User: The target is a bacterial HIT domain-containing protein.

Target sequence: MTDCVFCRIIATELPADVVAEDDEFLAFRDVQPRAKTHVLIVPKLHVDNLDGWLASGGSSDRMLTFVTTIAAQEGVSGRYRLITNVGEDAGQTVPHLHWHVLAGPRLPGF

Starting binder sequence: QRVEVEAKPSVKNVRLIVKLVTVDGVEYLIVRLPYKKTAPNGYTIARYVEDHFRIEGNKLIEIRSYNPDGVKFELKVRLLQ

Predicted starting complex, target first:
């Protein structure tokens, strides 16, 4: 097993319910959804988290454009929660930058 | 060259993704059929239909079919000996 489950999904070494992708990013459904809509969005480049993304010189405009495109594809434009956990203490369990796109109804409080 | 895959989609320019994966001694075949789509905000994205099979001897057992847009296609998959 590779060290990164998301890298294996990107490489099609593990199955996933892929919502969409482009040259830089992949969107796929969380296998244990916490909301009616729960999509994970990852850069294909392996960086551990948001700090790593900025250090890599990646384009945050491209990344957030892809996020909003997925929200549009899912029919949740203007009504979703966007979360990325940075570090183990914040709840990051896979050390590959990922965004959660969550949409209701009845999203949990924080 | 262990598997032959043919797709007869109504959509052109198909680049099939075919992967053989072994998990805990069980072999699986993942067949992914990509297609392009314009998202509601106007950006072009790629989406997939994906079929997932378990390989048992010389048989393929379909265990999952994922077709989020309801794309019409015909997929023929067989093991080569």
């Amino acid at each position: 097993m590779t060290d990164c489950v998301f890298c294996r999904i990107i490489a099609t070494e593990l199955p996933a319910d892929v919502v969409a992708e482009d040259d830089e990013f992949l969107a796929f459904r969380d296998v244990q959804p916490r909301a009616k809509t729960h999509v994970l969005i990852v850069p294909k480049l392996h960086v551990d988290n948001l700090d790593g993304w900025l250090a890599s010189g990646g384009s945050s405009d491209r990344m957030l454009t892809f996020v909003t495109t997925i929200a549009a594809q899912e029919g949740v434009s203007g009504r979703y929660r966007l979360i990325t956990n940075v570090g183990e203490d914040a709840g990051q369990t896979v050390p590959h930058l990922h965004w959660h796109v969550l949409a209701g109804p009845r999203l949990p409080g924080f | 060259q262990r598997v032959e895959v043919e797709a007869k989609p109504s959509v052109k320019n198909v680049r099939l993704i075919v992967k053989l994966v072994t998990v805990d001694g069980v072999e699986y075949l993942i067949v992914r059929l990509p297609y392009k789509k314009t998202a509601p905000n106007g950006y072009t994205i790629a989406r997939y239909v994906e079929d997932h099979f378990r390989i048992e001897g010389n048989k393929l057992i379909e265990i999952r079919s994922y077709n989020p847009d309801g794309v019409k296609f015909e997929l023929k998959v067989r093991l080569l000996q």

None of these binders has been made or tested; all structures and outcomes are computed.

Binder I17 rests against target T12. Does I17→N favor or disfavor complex formation?

Expert: It is predicted to disfavor it strongly. No reliable binding pose emerges, possibly because a polar amide is a poor substitute for the hydrophobic side chain on this strand. The starting design remains the baseline.

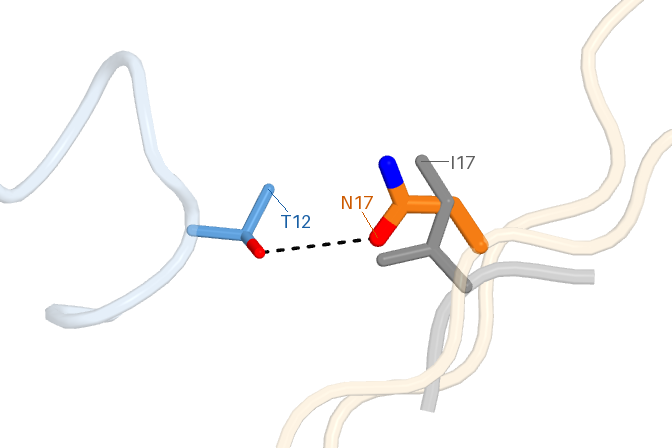
I17→N near target T12, with the old side chain in gray, the new one in orange and target residues in blue. Throughout, dashed lines are the polar contacts of just the one model drawn; a bond that most other predictions lack is treated as absent in the text.

User: Binder Y66 touches target D17 and V18 and hydrogen-bonds to the V18 backbone. Does Y66→W compromise binding?

Expert: Yes, predicted binding is weaker, and the model cannot place the binder with confidence. The larger indole may fit poorly against this target loop.

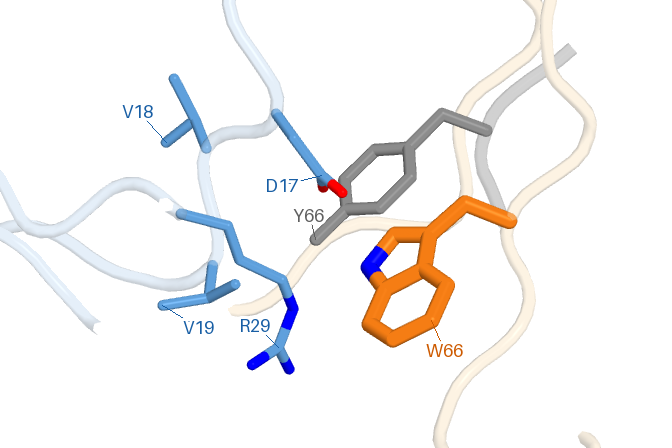
Y66→W with target D17, V18, V19 and R29.

User: Binder Y48 lies against target V18 and E21, hydrogen-bonding to E21. Is the Y48→F design worse at binding?

Expert: No, the predictions are comparable. F48 keeps V18 but loses E21, and binder I17 slips off target T12. The hydroxyl appears dispensable, but removing it gains nothing, so Y48 stays.

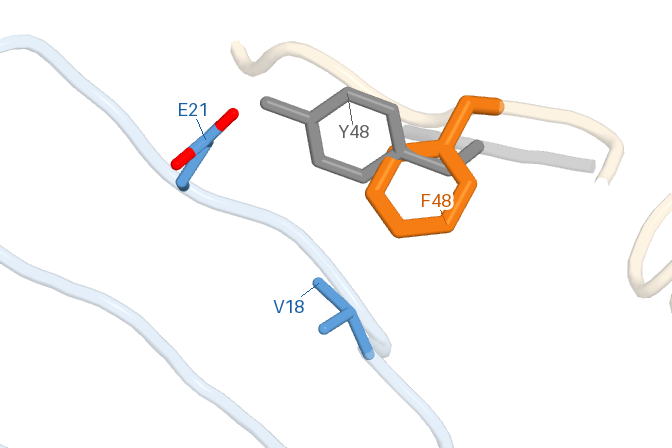
Y48→F with target V18 and E21.

User: Binder K19 sits against target T12. Tell me what K19→R does to affinity.

Expert: It leaves predicted affinity about the same. Arginine also reaches T12, so either long, flexible, positive side chain seems to serve. The baseline keeps K19.

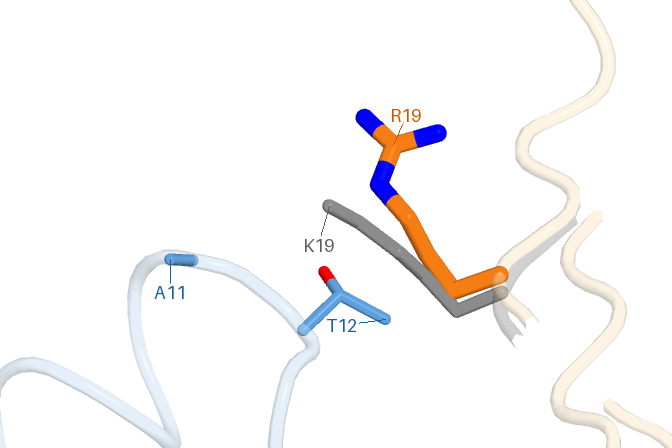
K19→R with target A11 and T12.

User: P40, in a binder loop, nestles against A72 and Q73 on a target helix. Does binding get better or worse with P40→W?

Expert: Much worse, most likely. The prediction yields no dependable pose. Tryptophan adds considerable bulk and removes proline's backbone constraint, and either could unsettle the loop.

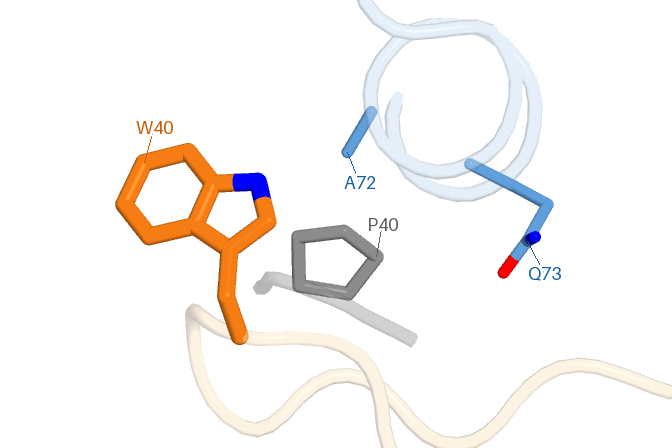
P40→W overlaid on the baseline pose, with target A72 and Q73.

User: Binder K37 contacts target Q73. Would I regret ordering K37→M?

Expert: Probably; predicted binding falls sharply, with no convincing pose. Methionine has similar reach but lacks the charged, hydrogen-bonding tip, which may matter beside a polar glutamine.

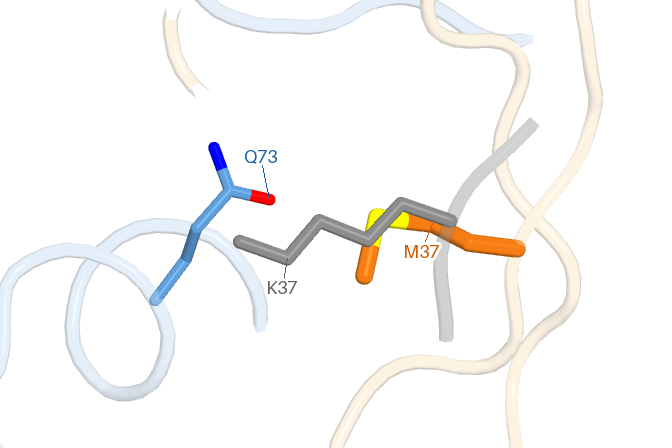
K37→M with target Q73.

User: Back at binder K19, against target T12, is complex formation favored or disfavored by K19→Y?

Expert: Heavily disfavored in the prediction, which leaves the binder's placement uncertain. Since arginine is tolerated, the position may need flexibility or positive charge, and tyrosine offers little of either.

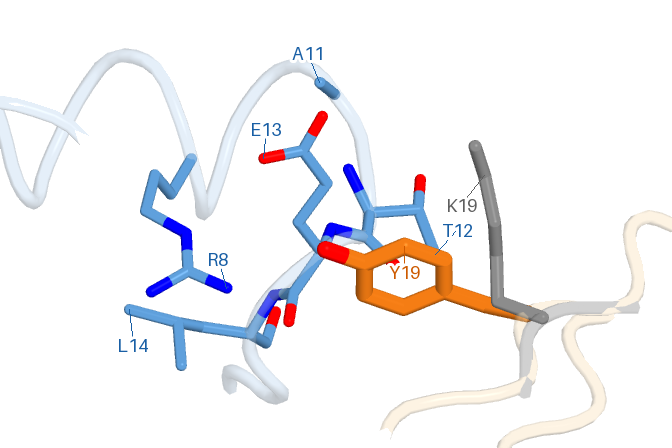
K19→Y overlaid on the baseline pose, with target R8 and A11 through L14.

User: Binder E50 only grazes target P15 and A16. Does E50→Q compromise binding?

Expert: No, it is a large predicted improvement. Q50 lies against target D17 and V18 and hydrogen-bonds to the V18 backbone. Binder V23 now meets target L14, Y28 meets P15, and H52 bonds to the A16 backbone, though I17 eases off T12. The neutral amide probably avoids repulsion from D17 while supplying a hydrogen-bond donor. This design becomes the baseline.

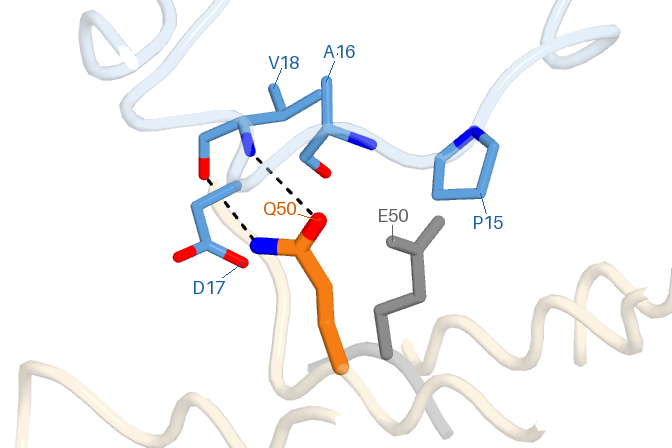
E50→Q with target P15, A16, D17 and V18.

User: In that baseline, binder I30 touches target T12, L14 and P15. Is the I30→R design worse at binding?

Expert: Yes, far worse by prediction. R30 hydrogen-bonds to the side chain and backbone of T12 but gives up L14 and P15, and binder Y28 also loses P15. The new polar bonds apparently cannot replace the hydrophobic fit.

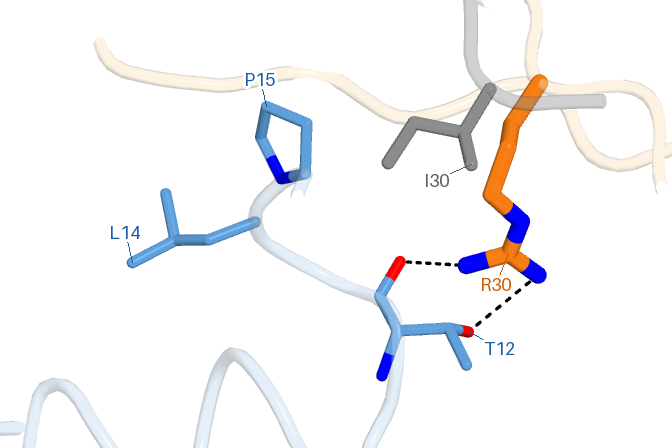
I30→R with target T12, L14 and P15.

User: What does P40→A do to affinity, given the binder proline's contact with target A72 and Q73?

Expert: It lowers predicted affinity. Alanine makes no lasting target contact, and neighboring N41 loses its packing against target T69 and A72, although binder Y43 and I45 pick up target F66. With both small and large replacements faring worse, proline's shape or stiffness is probably what counts.

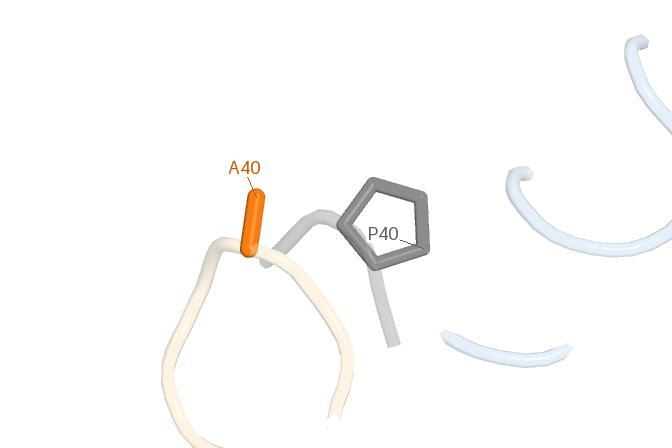
P40→A with the old binder overlaid on the new pose, where no target residue is near enough to draw.

User: Binder Y66 now touches target D17 and hydrogen-bonds to target R29. Does binding get worse or better with Y66→H?

Expert: Better, according to the prediction. H66 hydrogen-bonds to D17, as does binder Q50, and binder R64 bonds to the target's P15 backbone. The Y66–R29 bond goes, as do those from binder R32 to T12 and H52 to A16. A compact polar ring seems to suit this acidic spot better than tyrosine or tryptophan. The baseline now carries E50→Q and Y66→H.

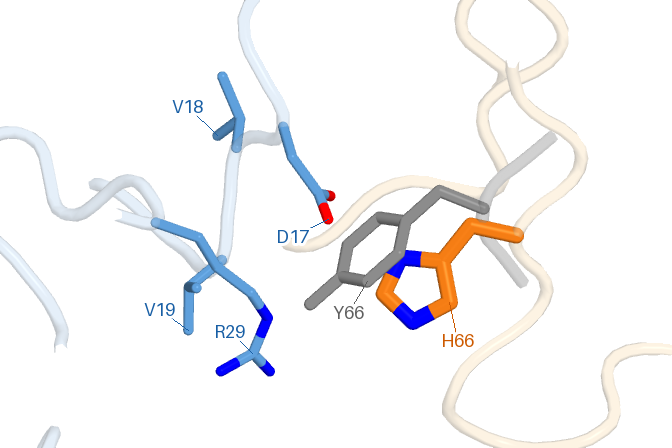
Y66→H with target D17, V18, V19 and R29.

User: Binder I30 still spans target T12, L14 and P15. Is I30→V something I'd regret ordering?

Expert: Probably; computed binding is much weaker. Valine keeps T12 and P15 but misses L14, while binder Y28, H52 and R64 all lose P15. Taken with the arginine result, this suggests the patch needs both nonpolar character and isoleucine's reach.

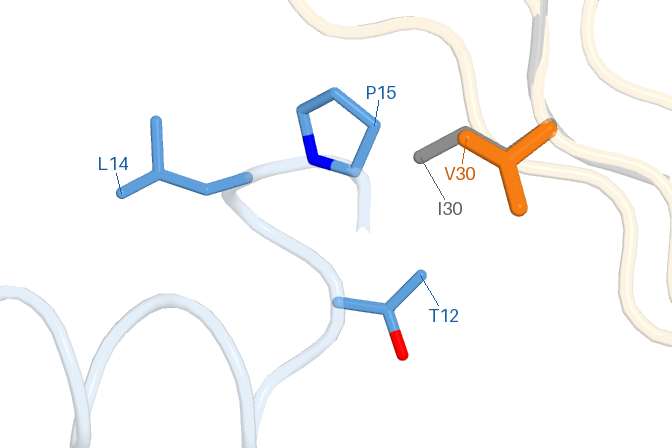
I30→V with target T12, L14 and P15.

User: Binder I45 sits against target A20 and Q73. Does I45→T favor or disfavor the complex?

Expert: It disfavors it in the model. Threonine keeps A20, touches target F66 and hydrogen-bonds to Q73, but binder P40 leaves A72 and Q73, and I30 leaves L14. The smaller, polar side chain may shift how the binder sits between the target's strand and helix.

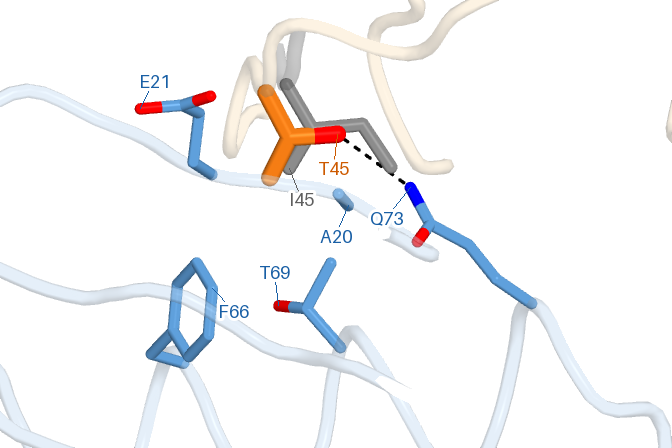
I45→T with target A20, E21, F66, T69 and Q73.

User: Binder I17 now just brushes target T12. Does I17→F compromise binding?

Expert: Yes, predicted binding drops. The ring does reach T12, but binder I30 loses target L14 and R64 loses its bond to the P15 backbone. As asparagine also fares poorly, isoleucine may matter more for supporting its neighbors than for direct contact.

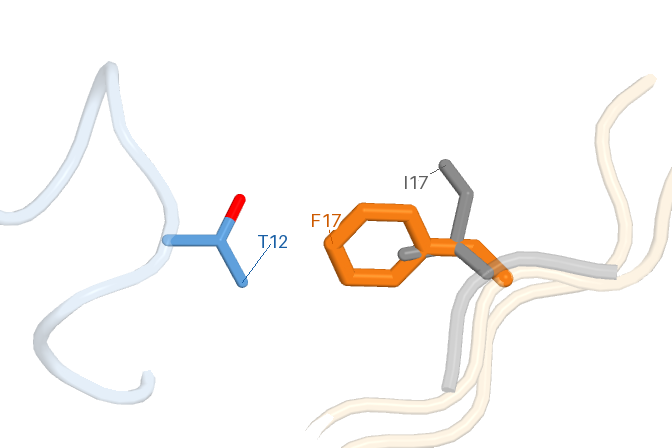
I17→F with target T12.

User: Binder R47 hydrogen-bonds to the target's V19 backbone and lies along A20 and Q73. Is R47→N worse at binding?

Expert: Yes, it is expected to be far worse. Asparagine bonds to Q73 but loses V19 and A20, and binder I45 no longer touches Q73. It is probably too short to bridge the target's strand and helix as arginine does.

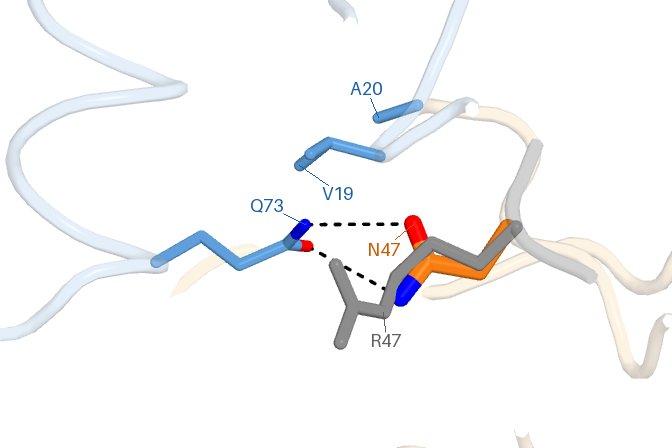
R47→N with target V19, A20 and Q73.

User: Binder H52 rests on target P15. Tell me what H52→N does to affinity.

Expert: It greatly lowers predicted affinity. N52 keeps P15 and adds a hydrogen bond to the target's A16 backbone, so the local contacts don't explain the drop. Elsewhere, binder I30 loses L14, P40 loses Q73 and N41 loses A72, which may reflect a wider shift.

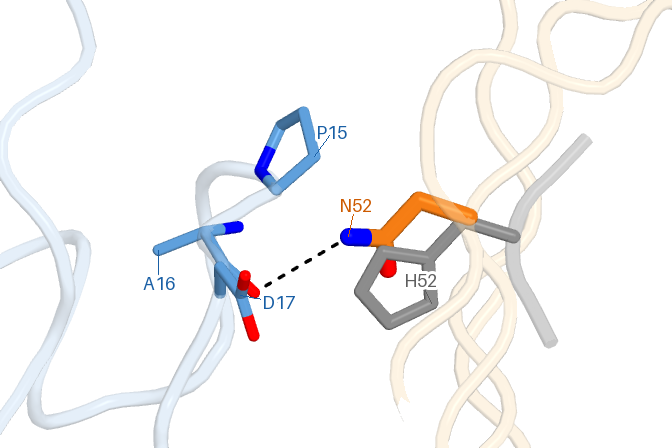
H52→N with target P15, A16 and D17.

User: With binder P40 against target A72 and Q73, is binding better or worse after P40→Y?

Expert: Much worse, the prediction says. Tyrosine retains A72 but not Q73, binder N41 loses its packing on T69, and I30 loses T12 and L14. Binder Y43 gains bonds to target D22 and R62, apparently without compensating. Again, the loop seems to depend on proline's geometry.

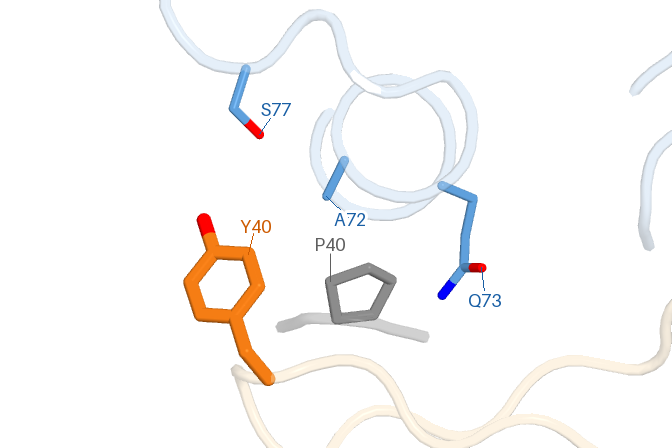
P40→Y with target A72, Q73 and S77.

User: Which design is best overall, and what does this target want from a binder?

Expert: The best carries E50→Q and Y66→H. It is predicted to bind far better than the start, with a confidently modelled interface.

Final sequence: QRVEVEAKPSVKNVRLIVKLVTVDGVEYLIVRLPYKKTAPNGYTIARYVQDHFRIEGNKLIEIRSHNPDGVKFELKVRLLQ

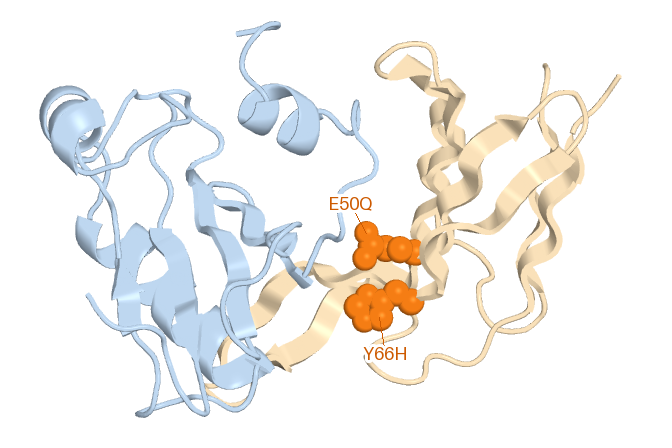
The final complex, with the target in pale blue, the binder in pale orange and the side chains at binder positions 50 and 66 as orange spheres.

The predictions favor neutral hydrogen-bond donors at binder positions 50 and 66 around target D17, alongside a salt bridge from binder R64. At the target's T12–P15 loop, they favor isoleucine at binder positions 17 and 30, histidine at 52, and lysine or arginine at 19.

Along the target strand, binder A46 pairs backbone to backbone with E21, and position 48 accepts tyrosine or phenylalanine against V18. Hydrophobic I45 and long R47 link that strand to the target helix, where binder K37, P40 and N41 meet T69, A72 and Q73.

The predictions argue against an acidic residue at binder position 50, bulky rings at 17 or 19, tryptophan at 66, methionine at 37, replacing P40, or shortening the side chains at 30, 45, 47 or 52. A new hydrogen bond seems a poor trade whenever it costs the surrounding fit.